# Shaping a minibinder against ADP-ribosylation factor-like protein 2

The binder covers a surface where the target's N-terminal helix, its C-terminal helix and several loops come together, mixing nonpolar side chains with charged ones. The target is ADP-ribosylation factor-like protein 2, a small GTPase, and the binder is a helical protein of 92 residues.

Target sequence: MGLLTILKKMKQKEKEMRLLMLGLDNAGKTTILKKFNGEDISVISPTLGFNIKTLEHRGFKLNMWDVGGQKSLRSYWRNYFESTDGLIWVVDSADRRRLQDCKDELHTLLLEERLSGATLLVFANKQDLPGALTAEDIKEILELDLIKTHHWRIIPCSAVTGENLLLGIDWILDDIAARIFTLD

Starting binder: SFMEIYKTLKKGADKMEEIFEEEGLLENYKELFKELNELIEKFKKMIEDGADDDDIEEVLMQISRKIYRLLGILRAFVPDGFLRYAKEILLQ

Structure prediction before any mutation:
């Protein structure tokens, strides 16, 4: 029995992919999560702890962990790193004031050994707003090209309109699955 | 059999370690390889000691998770060569 067959069998027993969604407060993480579940997004309150939602997509159970991003809560993010297959970093593209903090938090986060090998998706969110920076601008400001420890992609999106949300989820699933399953 | 699985895991882990050395990654990730090798030898010892199959499979699951992490690291650092390396590691 080849190693690929063994690994596929073990992952199929779990039948789960664990996606950790992080970002500063007000980046739109909870709006994204509710948009996937078809929930009302006209009123969103700050996330004071965490939300877990399960999305079934392409035969996998996607456990999406939306964890509060206020500064006082960021020290608790480490409680959610174990067994993470993919990290979704959500950025408010219209909030220039906090992009330096956003960069610093992301780069510090990627030093975590418990996230080694996780795929990174960056959502440049809030593209529906006038004045939102482009994904290319966000890539440059966050210095994503310096990230050598994680396979990554940035995708412009809008949680409010739903634009490119499934594109991002499909990309991160394809990348994780490439480590486990042949997609074609 | 579990012993054939052990041999397959050992060969794959050794191949991964060679590739990480070739790509200059081994020093940064040698602790992960140490942990993986310890789990693989624990798996072998449990088979030899006649441990319960459920306990053996739990260690196999832990080994599987470590291999997935190392493949993810390889994909991040060597995206253009990853498919070739993955075939060398996974298809024996």
């Amino acid at each position: 029995m080849g190693l690929l067959t063994i690994l596929k069998k073990m992952k199929q027993k779990e039948k789960e992919m664990r996606l950790l969604m992080l970002g500063l407060d007000n980046a739109g993480k909870t709006t994204i999560l509710k948009k996937f579940n078809g929930e009302d997004i006209s009123v969103i309150s700050p996330t004071l702890g965490f939300n877990i939602k399960t999305l079934e997509h392409r035969g996998f159970k996607l456990n999406m962990w939306d964890v509060g991003g206020q500064k006082s809560l960021r020290s608790y993010w480490r409680n959610y790193f174990e067994s993470t297959d993919g990290l979704i970093w959500v950025v408010d593209s219209a909030d220039r004031r906090r992009l330096q903090d956003c960069k610093d938090e992301l780069h510090t986060l990627l030093l975590e050994e418990r996230l080694s090998g996780a795929t990174l998706l960056v959502f440049a969110n809030k593209q529906d707003l006038p004045g939102a920076l482009t994904a290319e601008d966000i890539k440059e400001i966050l210095e994503l090209d310096l990230i050598k420890t994680h396979h990554w992609r940035i995708i412009p999106c809008s949680a409010v309109t739903g634009e490119n949300l499934l594109l991002g989820i499909d990309w991160i699933l394809d990348d994780i699955a490439a480590r486990i399953f042949t997609l074609d | 059999s579990f012993m054939e699985i052990y041999k397959t895991l050992k060969k794959g882990a050794d191949k991964m370690e060679e590739i990480f050395e070739e790509e200059g990654l081994l020093e940064n990730y040698k602790e992960l390889f140490k942990e993986l090798n310890e789990l693989i030898e624990k798996f072998k010892k449990m088979i030899e000691d006649g441990a319960d199959d459920d306990d053996i499979e739990e260690v196999l699951m832990q080994i599987s998770r470590k291999i997935y992490r190392l493949l993810g690291i390889l994909r991040a650092f060597v995206p253009d060569g990853f498919l070739r390396y993955a075939k060398e590691i996974l298809l024996q």

Every structure and effect on binding here is a computed estimate, and none has been measured. Each design mutates the incumbent, meaning the best binder so far.

## Helix 3 against the target's terminal helices

Binder Leu71, in helix 3, only grazes target Leu7 and Arg179. What does L71E do?

Result: The mutation is predicted to be severely damaging, and the starting binder stays. No reliable bound arrangement emerges, so the reason is a guess: a charge may be costly in a nonpolar spot, whether at the interface or within the binder's fold.

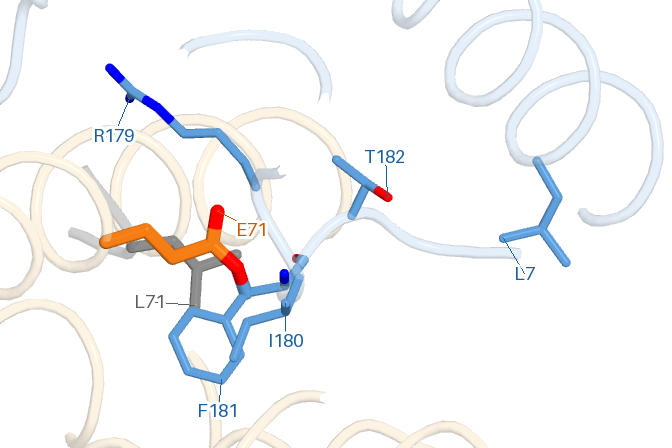
L71E near target Leu7, Arg179 and Ile180, with the old side chain gray, the new one orange and target residues blue. The close-ups each come from a single predicted structure, whose polar contacts are dashed; the text follows the consensus of the predictions, so the two can differ.

Binder Tyr68 lies against target Leu7, Lys11 and Ile180 and hydrogen-bonds to the Leu7 backbone, while binder Phe77 rests on target Lys148 and Thr149. How does Y68R+F77Q fare?

Result: The pair is predicted to be tolerated, but is not kept. Arg68 retains target Lys11 and Ile180 and forms a salt bridge with Glu14, perhaps offsetting repulsion from Lys11. Gln77 still meets Thr149. Both replacements seem long enough to preserve some packing.

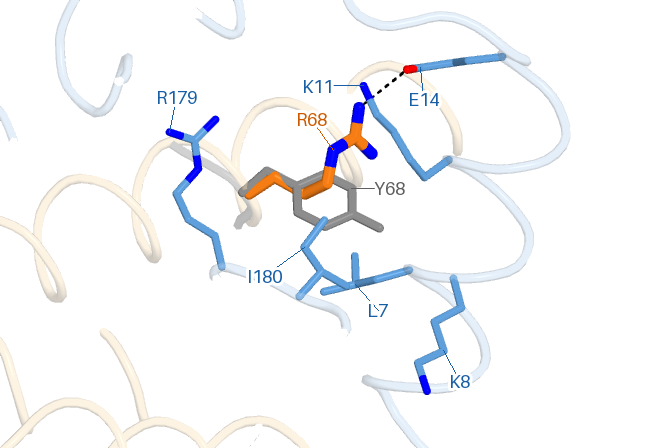
Y68R among target Leu7, Lys11, Glu14 and Ile180.

Binder Ser64 touches target Met10, one helical turn from where Tyr68 meets target Leu7, Lys11 and Ile180. What follows from S64F+Y68E?

Result: Predicted affinity decreases, and the incumbent stays. Phe64 reaches target Leu7, Met10, Lys11 and Ile180. Glu68 pairs with Lys11 but sits near the target's acidic Glu14 and Asp85. Either crowding or charge repulsion could be responsible.

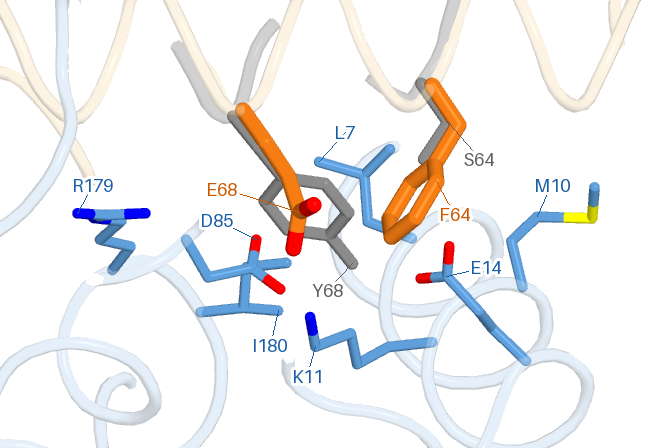
S64F+Y68E with target Met10, Lys11, Glu14, Asp85 and Ile180.

## Helix 4 and the target's C-terminal helix

Binder Met16, in helix 1, has no lasting target contact, and Phe82, in helix 4, just brushes target Ala178. What comes of M16L+F82Y?

Result: This design is expected to be a much stronger binder and becomes the incumbent. Tyr82 lies against target Arg179 and hydrogen-bonds to its backbone, while binder Tyr68 moves its hydrogen bond from the backbone of target Leu7 to that of Ile176. The new hydroxyl plausibly anchors helix 4. Leu16 remains out of contact but could help internal packing, so neither mutation can take sole credit.

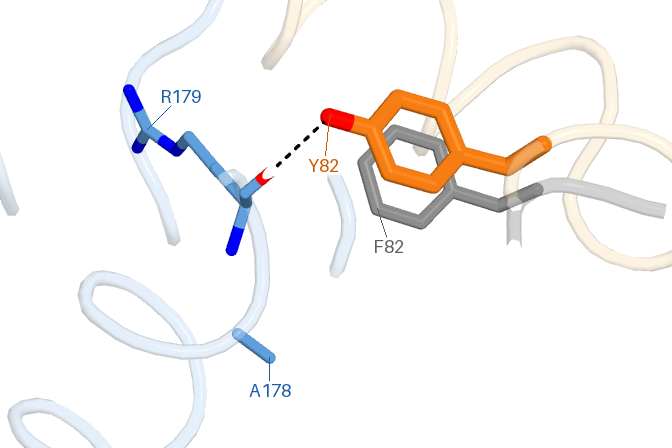
F82Y beside target Ala178 and Arg179.

## Along the target's N-terminal helix

Binder Glu57, early in helix 3, forms a salt bridge with target Lys13. What is the effect of E57L?

Result: Predicted affinity is essentially unchanged, and Glu57 stays. Leu57 makes no persistent target contact, suggesting that the bridge is worth little, as is common where water competes for charged groups.

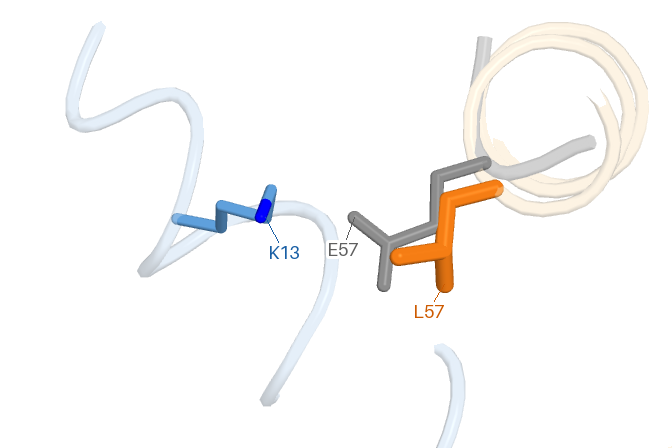
E57L beside target Lys13.

Binder Leu60 rests on target Met10, and Tyr68 now contacts target Lys11, Ile176, Arg179 and Ile180. How does L60K+Y68T compare?

Result: The modelled interaction gets far weaker, and both mutations are dropped. The binder cannot be placed with confidence. Lysine may bring a charge into a nonpolar contact, and threonine is probably too short to replace the ring, but their effects cannot be separated.

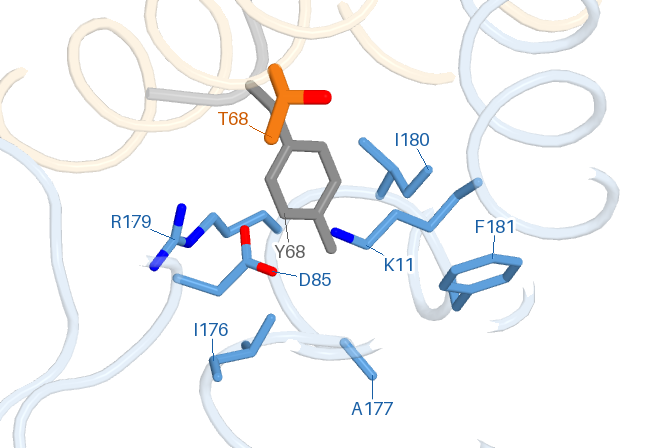
Y68T, overlaid on the incumbent's pose, with target Lys11, Ile176, Arg179 and Ile180.

## The target's loops and neighboring C-terminal helix

Binder Leu32, in helix 2, lightly contacts target Glu113 and Ser116. What happens with L32R?

Result: Predicted affinity increases, making this the incumbent. Arg32 forms salt bridges with target Glu82 and Glu113 and a hydrogen bond to the Glu113 backbone. Binder Tyr29 also engages target Glu113 and Ser116, though binder Arg69 loses its bond to Glu113. A long, positive side chain appears to suit this acidic pair despite target Arg114 nearby.

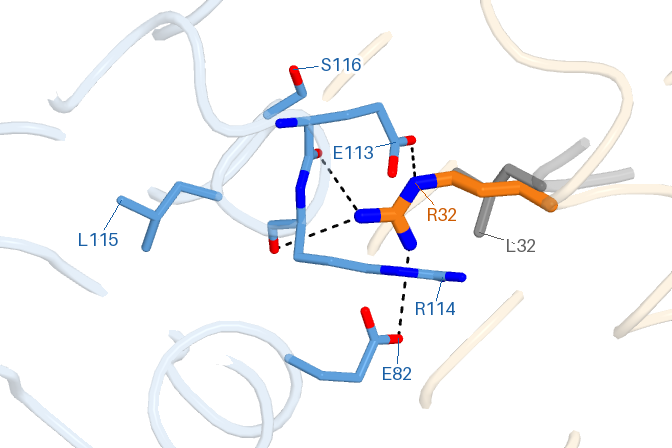
L32R among target Glu82, Glu113, Arg114 and Ser116.

Binder Tyr82 holds target Arg179 through packing and a hydrogen bond to its backbone. What does Y82D do?

Result: The design is expected to be a far weaker binder, so Tyr82 stays. Asp82 has no stable target contact, and binder Tyr29 loses some of its loop contacts. Reach and ring packing apparently matter more here than a charge opposite to arginine's.

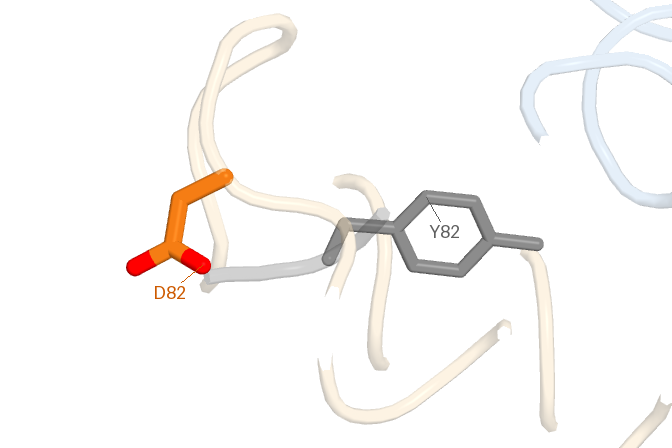
Y82D, with the old binder overlaid on the new pose and no target residue near enough to draw.

Binder Tyr29 lies against target Glu113 and hydrogen-bonds to Ser116, while binder Ala76, in helix 3, sits on target Thr149 and His150. What about Y29F+A76L?

Result: The pair is predicted to be highly damaging and is discarded. Phe29 keeps only its packing against Ser116, Leu76 finds no new partners, and binder Arg32 loses its bridge to target Glu82. The missing hydroxyl, the added bulk or both may unsettle the fit against the loops.

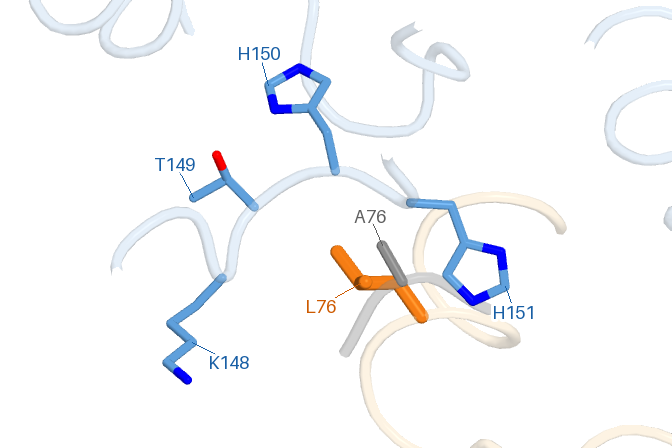
A76L against target Lys148, Thr149, His150 and His151.

## Around target Leu3, Leu7 and Met10

Binder Ser64 still touches target Met10. How does S64I fare by itself?

Result: The modelled interaction gets weaker, and serine stays. Ile64 contacts target Leu7, Met10 and Lys11, but binder Arg65 loses its packing against target Glu14. As with Phe64, a larger side chain touches more yet may keep the helices from settling together.

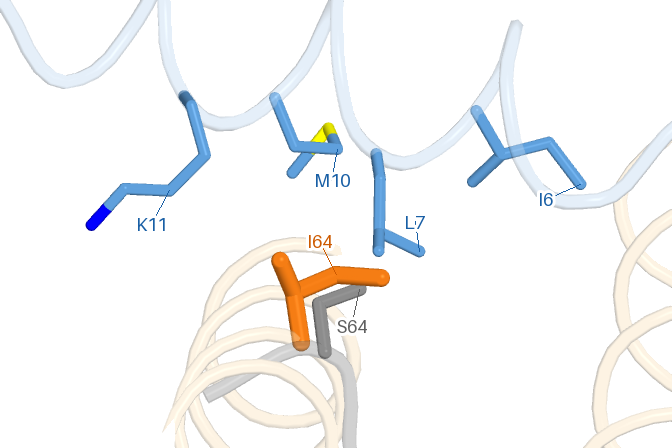
S64I facing target Ile6, Leu7, Met10 and Lys11.

Binder Gly12, in helix 1, skims target Leu3, and binder Leu71 skims target Leu7 and Ile180. What follows from G12R+L71Q?

Result: Predicted affinity decreases sharply, leaving the incumbent in place. There is no dependable model of this complex. Polarity at position 71 is a suspect, given L71E, but arginine may also fit poorly in the space of a glycine.

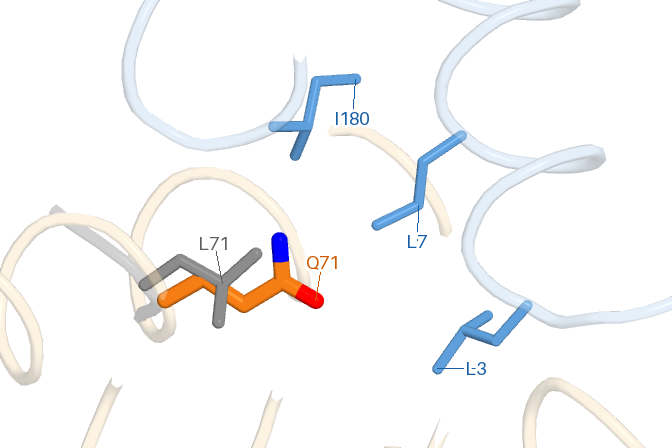
L71Q, overlaid on the incumbent's pose, with target Leu3, Leu7 and Ile180.

Binder Ile89, in helix 4, has marginal contact with target Leu3, as binder Leu71 does with target Leu7 and Ile180. What comes of L71I+I89W?

Result: This is expected to be a weaker binder and is not kept. Ile71 meets target Arg179 and Trp89 meets Leu3, but binder Leu90 loses its backbone hydrogen bond with target Leu4 and its packing against Leu183. The bulky tryptophan may displace its neighbor, although Ile71 could also contribute.

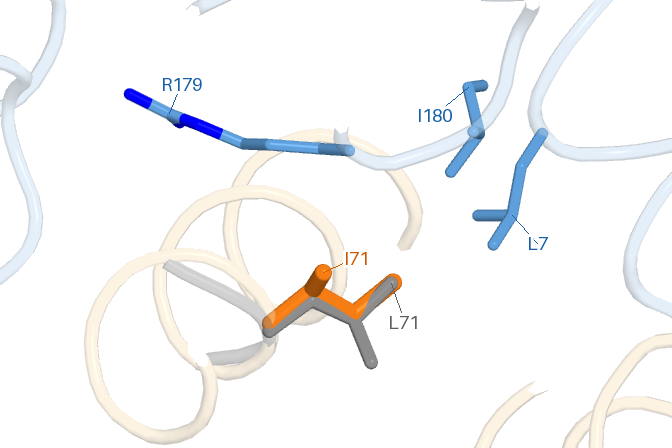
L71I near target Leu7, Arg179 and Ile180.

## Along the length of helix 3

Binder Glu57 pairs with target Lys13. What is the effect of E57W?

Result: The mutation is predicted to be tolerated, and the incumbent is unchanged. Trp57 trades the salt bridge for contact with target Met10, and binder Glu35 loses its bridge to target Arg114. Together with E57L, this suggests a permissive position.

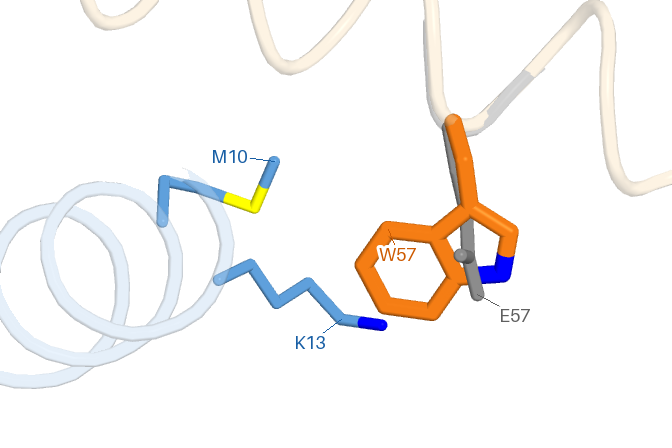
E57W beside target Met10 and Lys13.

Binder Phe77 covers target Lys148 and Thr149. How does F77A compare?

Result: Predicted affinity decreases, so Phe77 stays. Ala77 scarcely reaches Lys148. Since the tolerated design with Gln77 keeps contact with Thr149, the need may be for reach more than for a ring.

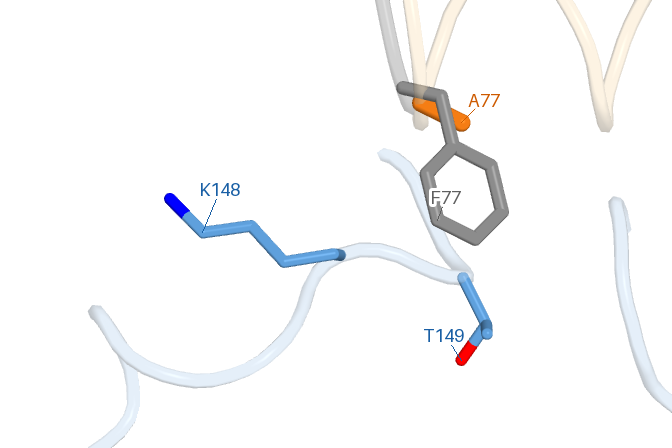
F77A next to target Lys148 and Thr149.

Binder Arg65 lies against target Glu14 and forms a salt bridge with it, close to the like-charged target Arg18. What happens with R65I?

Result: The modelled interaction gets much weaker, and Arg65 stays. Ile65 makes no consistent target contact, and binder Glu35 loses its bridge to target Arg114. E57W sheds that same bridge without evident cost, so the lost pairing with Glu14 is the likelier cause.

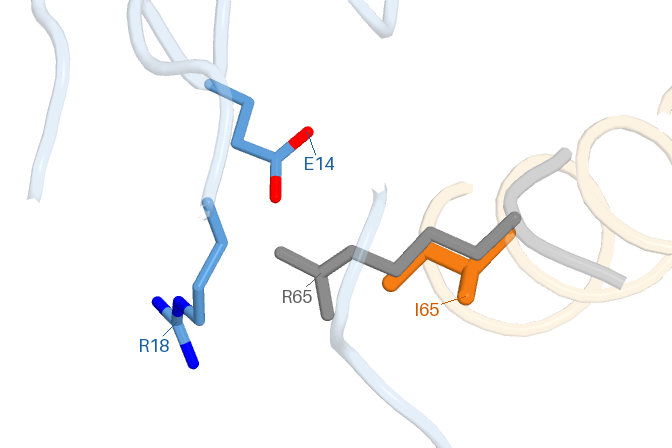
R65I with target Glu14 and Arg18.

## The whole interface

The best design is M16L+L32R+F82Y, which is expected to be a far stronger binder than the start and has a confidently modelled interface.

Final binder: SFMEIYKTLKKGADKLEEIFEEEGLLENYKERFKELNELIEKFKKMIEDGADDDDIEEVLMQISRKIYRLLGILRAFVPDGYLRYAKEILLQ

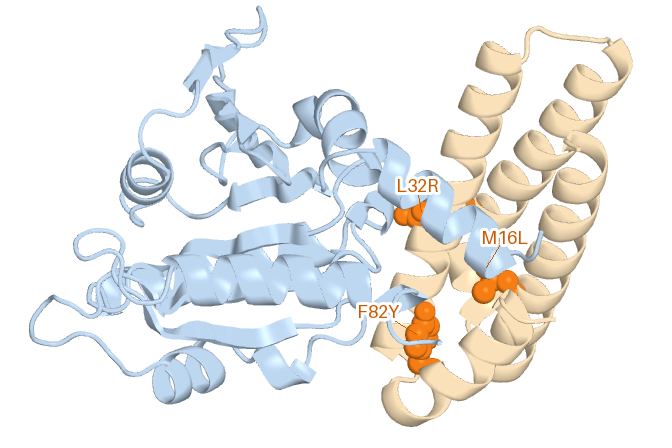
The final complex, with the target pale blue, the binder pale orange and the side chains of M16L+L32R+F82Y as orange spheres.

Along the target's N-terminal helix, the predictions favor a largely nonpolar binder face. Binder Ile5, Thr8, Leu60, Met61, Ile67, Leu90 and Leu91 cover target Leu3, Leu4, Ile6, Leu7 and Met10, though none of these binder positions is tested alone. Beside them, binder Arg65 supplies a positive partner for target Glu14, whereas position 57 can vary.

At the target's C-terminal helix, they favor binder tyrosines at 82 and 68, which both pack and hydrogen-bond to the backbone, though arginine at 68 is tolerated in one paired design. At the loops, they favor binder Arg32 between target Glu82 and Glu113, and a side chain at 77 long enough to reach target Thr149.

The predictions argue against bulk at binder position 64, an acidic residue at 82, and replacing Leu71, especially with something polar, however slight its contacts look. Paired mutations give less certain grounds for keeping Gly12 and Ala76 small and for retaining Tyr29, Leu60 and Ile89.